Mutating a minibinder against CheD

The target was the probable chemoreceptor glutamine deamidase CheD from Planctomycetales.

Target sequence: MQPLVERRPSVVMVGMGQSECGRGEDRFSSILGSCIAICLYSRQRGVGAIAHVVMPASHGRDSAPGKSADTAVPHLLDLLRKEGISARDVEAKIAGGASMFKISAGTLQIGQANITACTAELERVGIPIVGRDVGGDKGRRIHFECGTGQVRVEIIGCPATTL

Starting binder sequence: SQAELKRELRKLKARAYRLINQYKRAREHSDADSPEVKKLKKKIEKAFQKIFKFIAKHGINDPEELELAASFDYAYVFINQ

All structures and binding changes described here were predicted by a computational model, not measured.

In simulations of the complex, the E64L+F78W variant bound less favorably than the starting design, which remained the template for further mutations. On the binder's third helix, Glu64 had formed a salt bridge with target Arg61, and Phe78 had rested against target Ile31. The variant could not be placed reliably on the target. Leucine cannot pair with a charge and tryptophan needs more room, so either mutation could have been responsible.

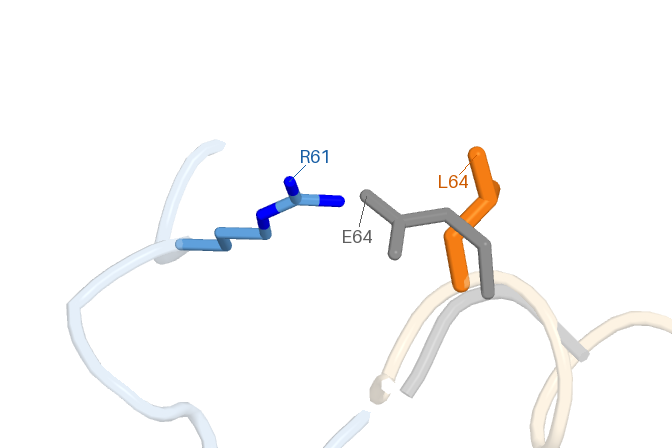
E64L beside target Arg61, with the old side chain in gray, the new one in orange and the target in blue. Here and below, any dashes link polar atoms that lie close in one sampled model; the text counts only contacts that most of the models share.

With A69W installed, the design was predicted to be an inferior binder. Ala69, in the third helix, had only grazed target Ile110, and the tryptophan variant had no dependable bound structure. A small residue with little contact does not necessarily mark spare room, and the bulky indole may not have fitted.

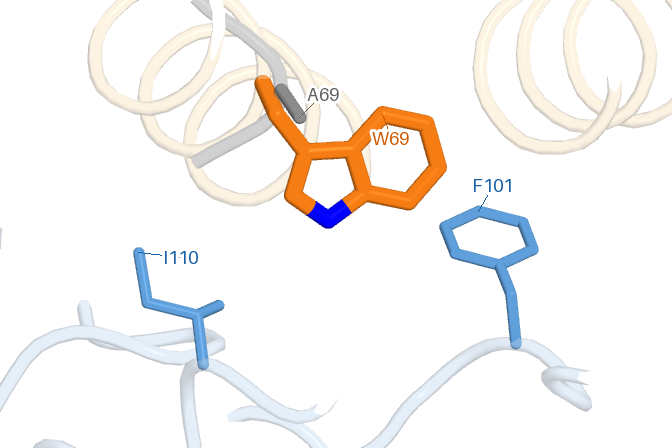
A69W with target Phe101 and Ile110.

The A56G+P63A+D73S combination was computed to reduce affinity sharply, leaving the binding geometry uncertain. Binder Asp73 had lain against target Gly33, Ser34 and Phe101, hydrogen bonding to both the backbone and side chain of Ser34. Binder Pro63 had touched target Arg61, while Ala56 had made only marginal contact. Shortening Asp73 was a plausible cause, but glycine can also destabilize a helix, and the effects could not be separated.

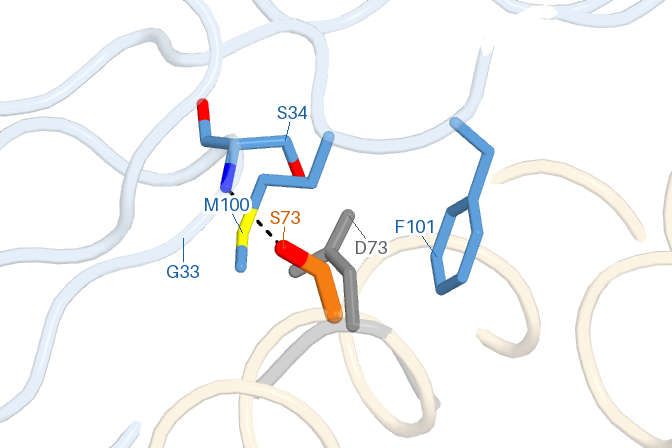
D73S with target Gly33, Ser34, Met100 and Phe101.

In the modelled complex, F52A bound less favorably than the template. Phe52 had reached from the binder's second helix to a hydrophobic cluster of target Phe101, Ile103 and Leu108. No trustworthy arrangement emerged for the variant, probably because alanine's methyl group could not cover the surface that the ring had buried.

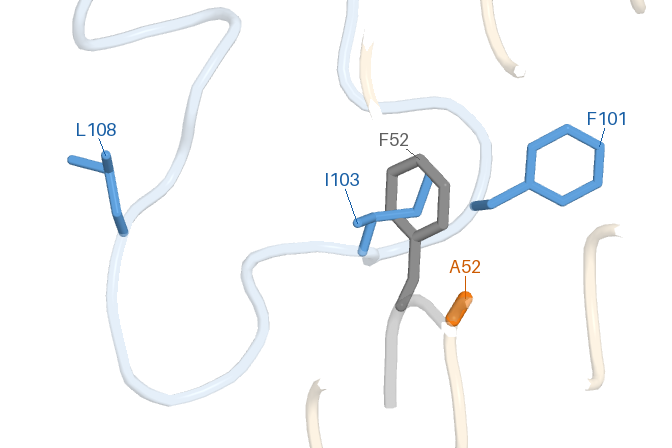
F52A with target Phe101, Ile103 and Leu108.

With E45K in place, the design was predicted to be a superior binder, and it became the template. Glu45, in the second helix, had scarcely reached target Phe101, whereas lysine settled against it. Lysine's long hydrocarbon stem and positive charge may both make it a better neighbor for an aromatic ring than glutamate.

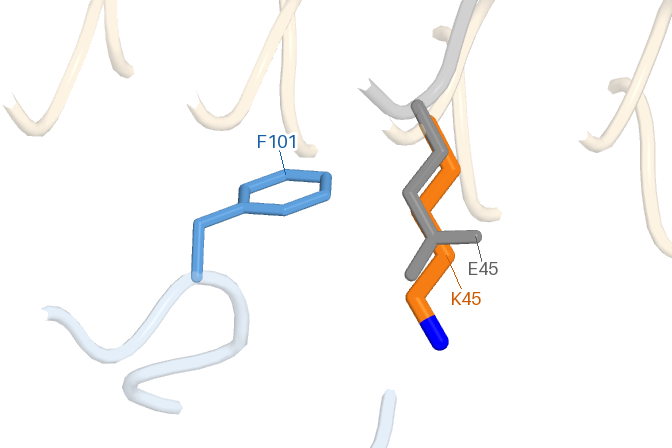
E45K beside target Phe101.

The E64D+Y74H pair enhanced predicted affinity and was carried forward. Binder Glu64 had only brushed target Arg61 in this template, and Asp64 restored the salt bridge. Further along the third helix, Tyr74 had contacted target Met16, Ile31 and His52. Histidine gave up His52, kept the other two and added a hydrogen bond to the Ile31 backbone. Both smaller side chains seemed to position a polar group better, although neither was tested alone.

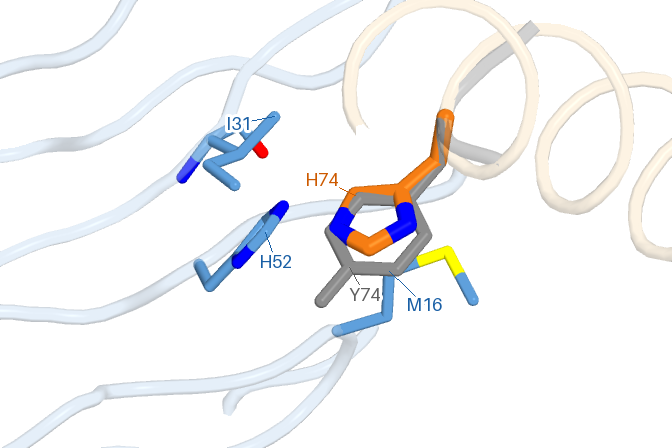
Y74H with target Met16, Ile31 and His52.

In simulations, F48Q bound far less favorably than the new template. Phe48, in the binder's second helix, had pressed against target Phe101, and with glutamine no convincing complex was found. A polar amide was probably a poor substitute for this contact between aromatic rings.

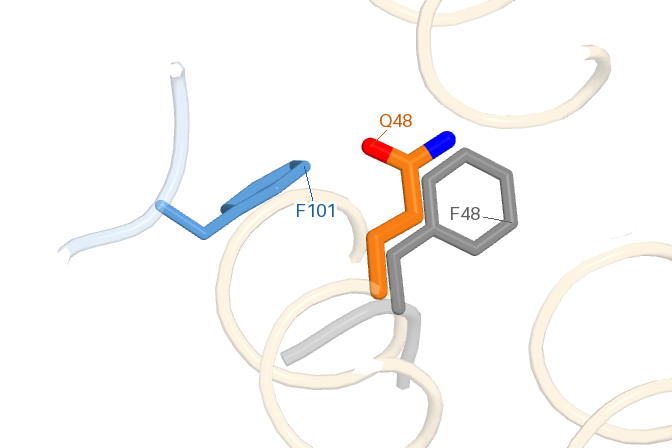
F48Q beside target Phe101.

With P63N+L66W installed, the binder was expected to be greatly inferior. Early in its third helix, Pro63 had met target Arg61, and Leu66 had nestled against target Met55 and Leu108. The variant's position on the target was unresolved. Tryptophan may have crowded a site suited to leucine, or the loss of proline may have altered the start of the helix.

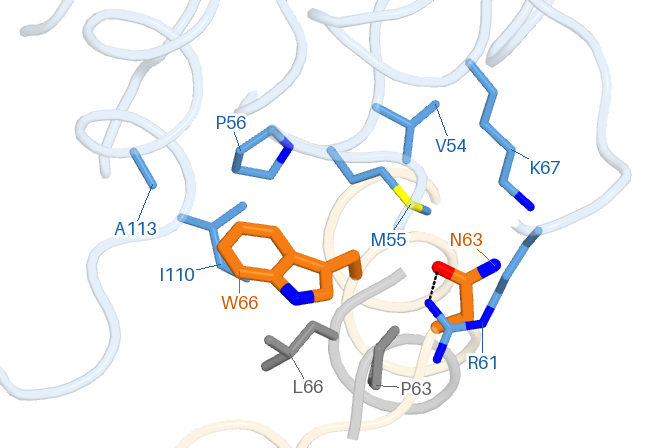
P63N+L66W with nearby target residues, including Met55, Arg61, Lys67 and Ile110.

The A56V+D73S+Y76L combination lowered computed affinity. Binder Ser73 kept the hydrogen bonds to target Ser34 but no longer packed against Ser34 or Phe101. Binder Tyr76 had covered target Met100 and Phe101, while leucine reached only Phe101, and position 56 stayed peripheral. Elsewhere on the binder, Phe72 gained contact with target Phe101, but Ile55 and Phe78 lost their packing and His74 its hydrogen bond. Preserving the bonds to Ser34 was apparently not enough when the surrounding fit loosened.

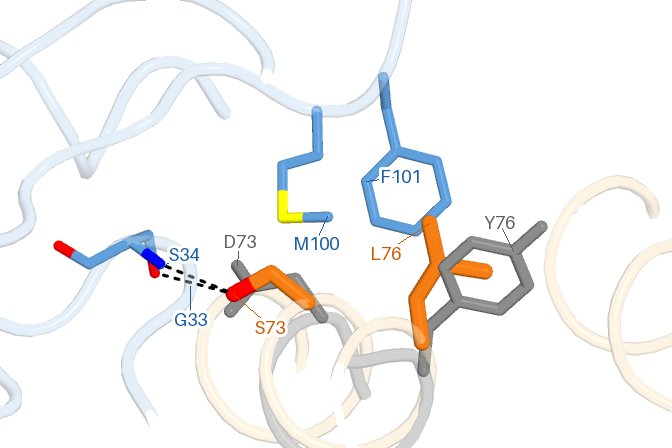
D73S+Y76L with target Gly33, Ser34, Met100 and Phe101.

Modelled with the target, N80Y bound less favorably than the template. At the end of the binder's third helix, asparagine and tyrosine alike only skimmed target Ile156, so the contacts did not explain the decline.

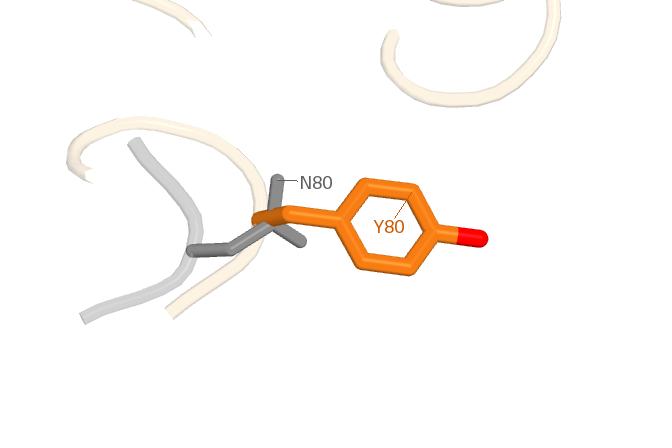
N80Y, with no target residue close enough to be drawn.

Carrying F52L+Y76F+V77I, the design was predicted to be a poorer binder. Its Leu52 still touched target Phe101 and Ile103, and Ile77 kept valine's contacts with target Ile31, Met100 and Gly139, but Phe76 lost target Met100. Binder Asp73 also stopped packing against target Ser34 and Phe101, and new contacts from binder Gln49, Glu67 and Phe72 did not compensate. Even conservative mutations, taken together, seemed able to unsettle an unchanged neighbor.

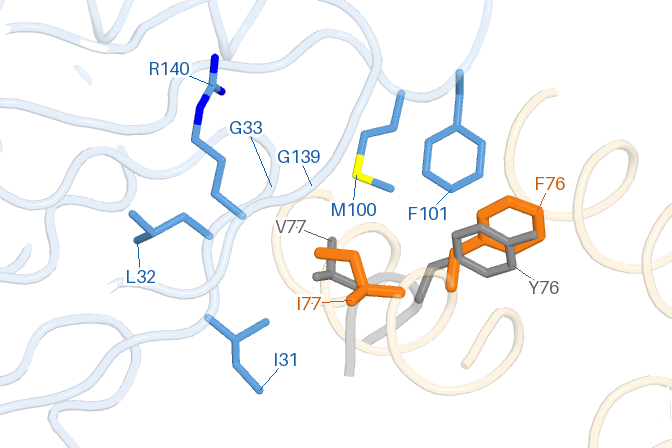
Y76F+V77I with nearby target residues, including Ile31, Met100, Phe101 and Gly139.

The K45R mutation was roughly neutral for predicted affinity, so the template kept lysine. In this background, binder Lys45 made only glancing contact with target Phe101. Arginine lay more fully against the ring, and binder Gln49 gained a hydrogen bond to the backbone of target Lys102. These added contacts brought no clear benefit, for reasons the structure did not reveal.

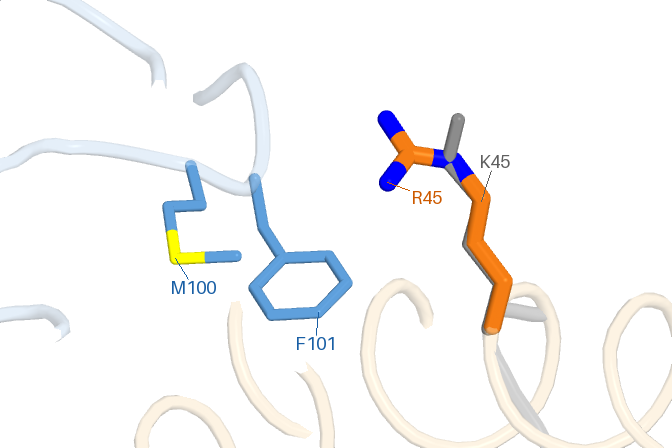
K45R with target Met100 and Phe101.

In simulations of the complex, K45V+F52Y+N80D bound much less favorably. Binder positions 45 and 80 remained at the fringe, and Tyr52 added target Leu108 to the contacts phenylalanine had made. Binder Glu67 gained target Val54, but Asp73 lost its hydrogen bond to the backbone of target Ser34, along with its packing on Ser34 and Phe101. That disruption may have driven the result, though it could not be traced to one mutation.

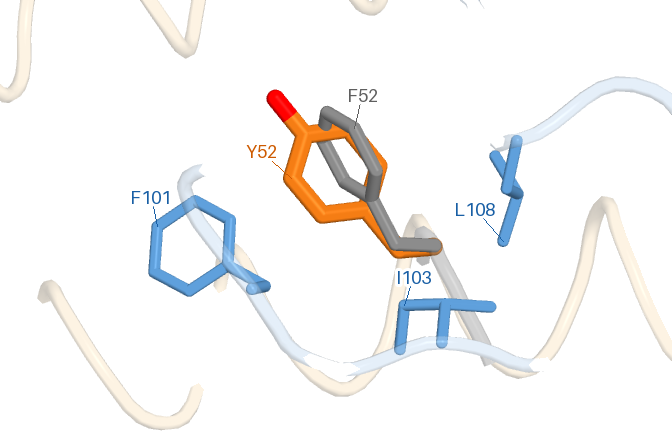
F52Y with target Phe101, Ile103 and Leu108.

With E67K installed, the binder was predicted to be far inferior. Its Glu67, in the third helix, had leaned on target Met55 and formed a salt bridge with the target's Lys67. The variant yielded no reliable binding mode, as might follow from setting two positive charges face to face.

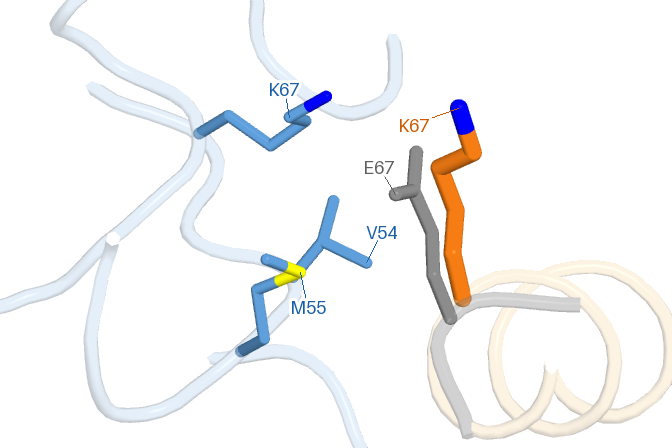
Binder mutation E67K with target Val54, Met55 and Lys67.

The E67D mutation also caused a large drop in computed affinity. Aspartate retained the salt bridge and the contact with target Met55, but lost glutamate's packing against target Lys67. Negative charge alone therefore seemed insufficient here, and glutamate's extra methylene probably supplied the reach for a close fit.

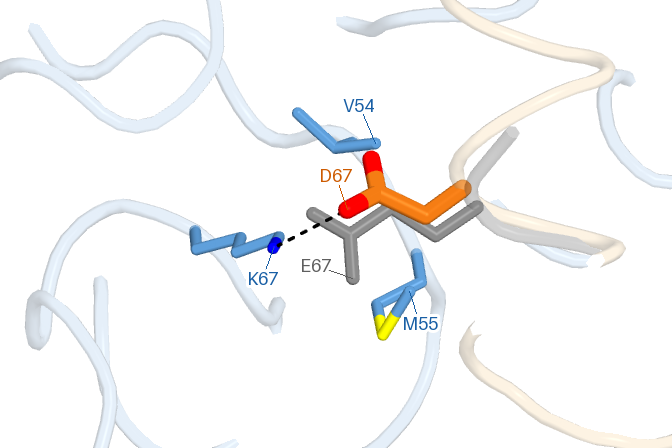
Binder mutation E67D with target Val54, Met55 and Lys67.

In the modelled complex, K45Y bound more favorably and became the template. Where lysine had hardly met target Phe101, tyrosine lay against it and hydrogen bonded to the backbone of target Met100. Binder Gln49 gained a bond to the Phe101 backbone and Leu66 reached target Ile110, although Ile55 lost target Leu108. A ring tipped with a hydroxyl likely suited this target loop, which offered both an aromatic surface and backbone polar groups.

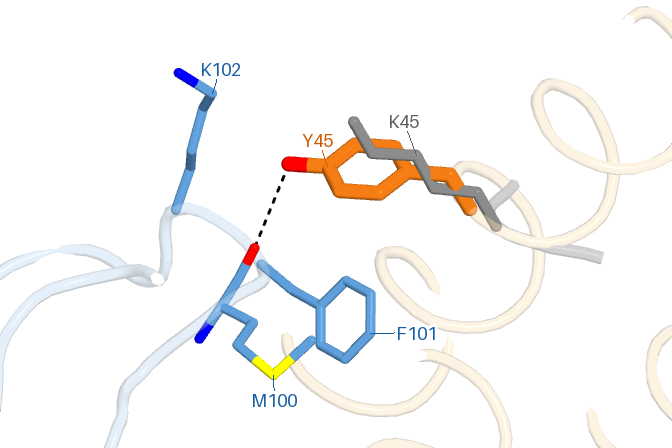
K45Y with target Met100, Phe101 and Lys102.

With E65M+F78T+Q81M added, the design was predicted to be a better binder, and all three mutations were kept. At the binder's C terminus, Gln81 had hydrogen bonded to target Arg141, whereas methionine spread across target Arg140, Arg141 and Ile156. Binder Thr78 retained little of phenylalanine's contact with target Ile31, and position 65 had no consistent partner before or after. Binder Tyr45 and Gln49 gained bonds to the backbone of target Lys102, while Gln49 left target Phe101 and Phe52 left target Ile103. Methionine's flexible, nonpolar chain offered a plausible explanation, but no variant isolated it.

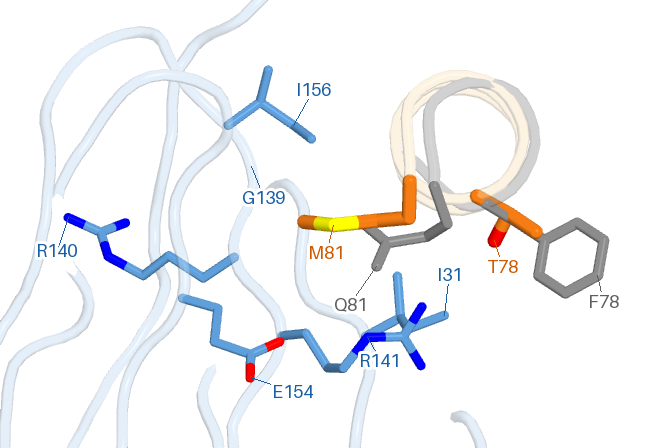
F78T+Q81M with nearby target residues, including Ile31, Arg140, Arg141 and Ile156.

This variant was the best overall, differing from the start by E45Y+E64D+E65M+Y74H+F78T+Q81M. It was predicted to bind far better than the starting design, and its interface was modelled with confidence.

Final binder sequence: SQAELKRELRKLKARAYRLINQYKRAREHSDADSPEVKKLKKKIYKAFQKIFKFIAKHGINDPDMLELAASFDHAYVTINM

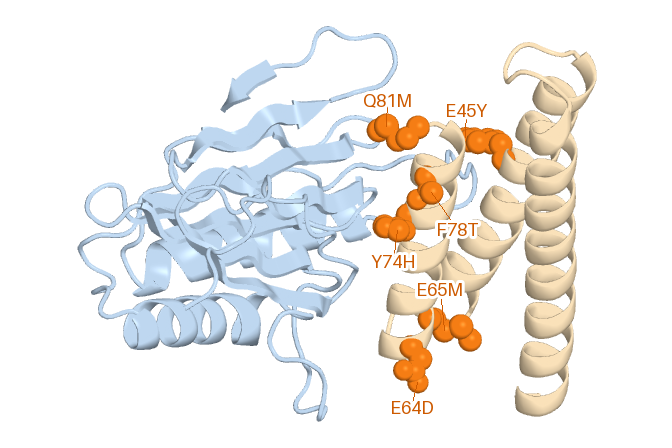
The final complex, with the target in pale blue, the binder in pale orange and side chains that differ from the start as orange spheres.

The predictions favored a binder that surrounded target Phe101 with aromatic side chains. Tyr45, Phe48 and Phe52 were each supported by a single mutation, and Tyr76 joined them while also covering target Met100. Along the binder's third helix, the preferred acids had particular lengths: Glu67 against target Lys67, Asp73 against target Ser34 and, on shared evidence, Asp64 against target Arg61. Every variant that replaced or loosened Asp73 fared worse, though each carried several mutations.

The favored design also set Leu66 against target Ile110 and Val77 against target Ile31 and Met100. It placed a compact hydrogen bonding ring, His74, at the Ile31 backbone and a flexible hydrophobic residue, Met81, beside target Arg140, Arg141 and Ile156, both introduced alongside other changes. The predictions argued against removing the rings at binder positions 48 and 52, shortening or reversing the charge of Glu67, and introducing large aromatics at 69, 80 or, less certainly, 66.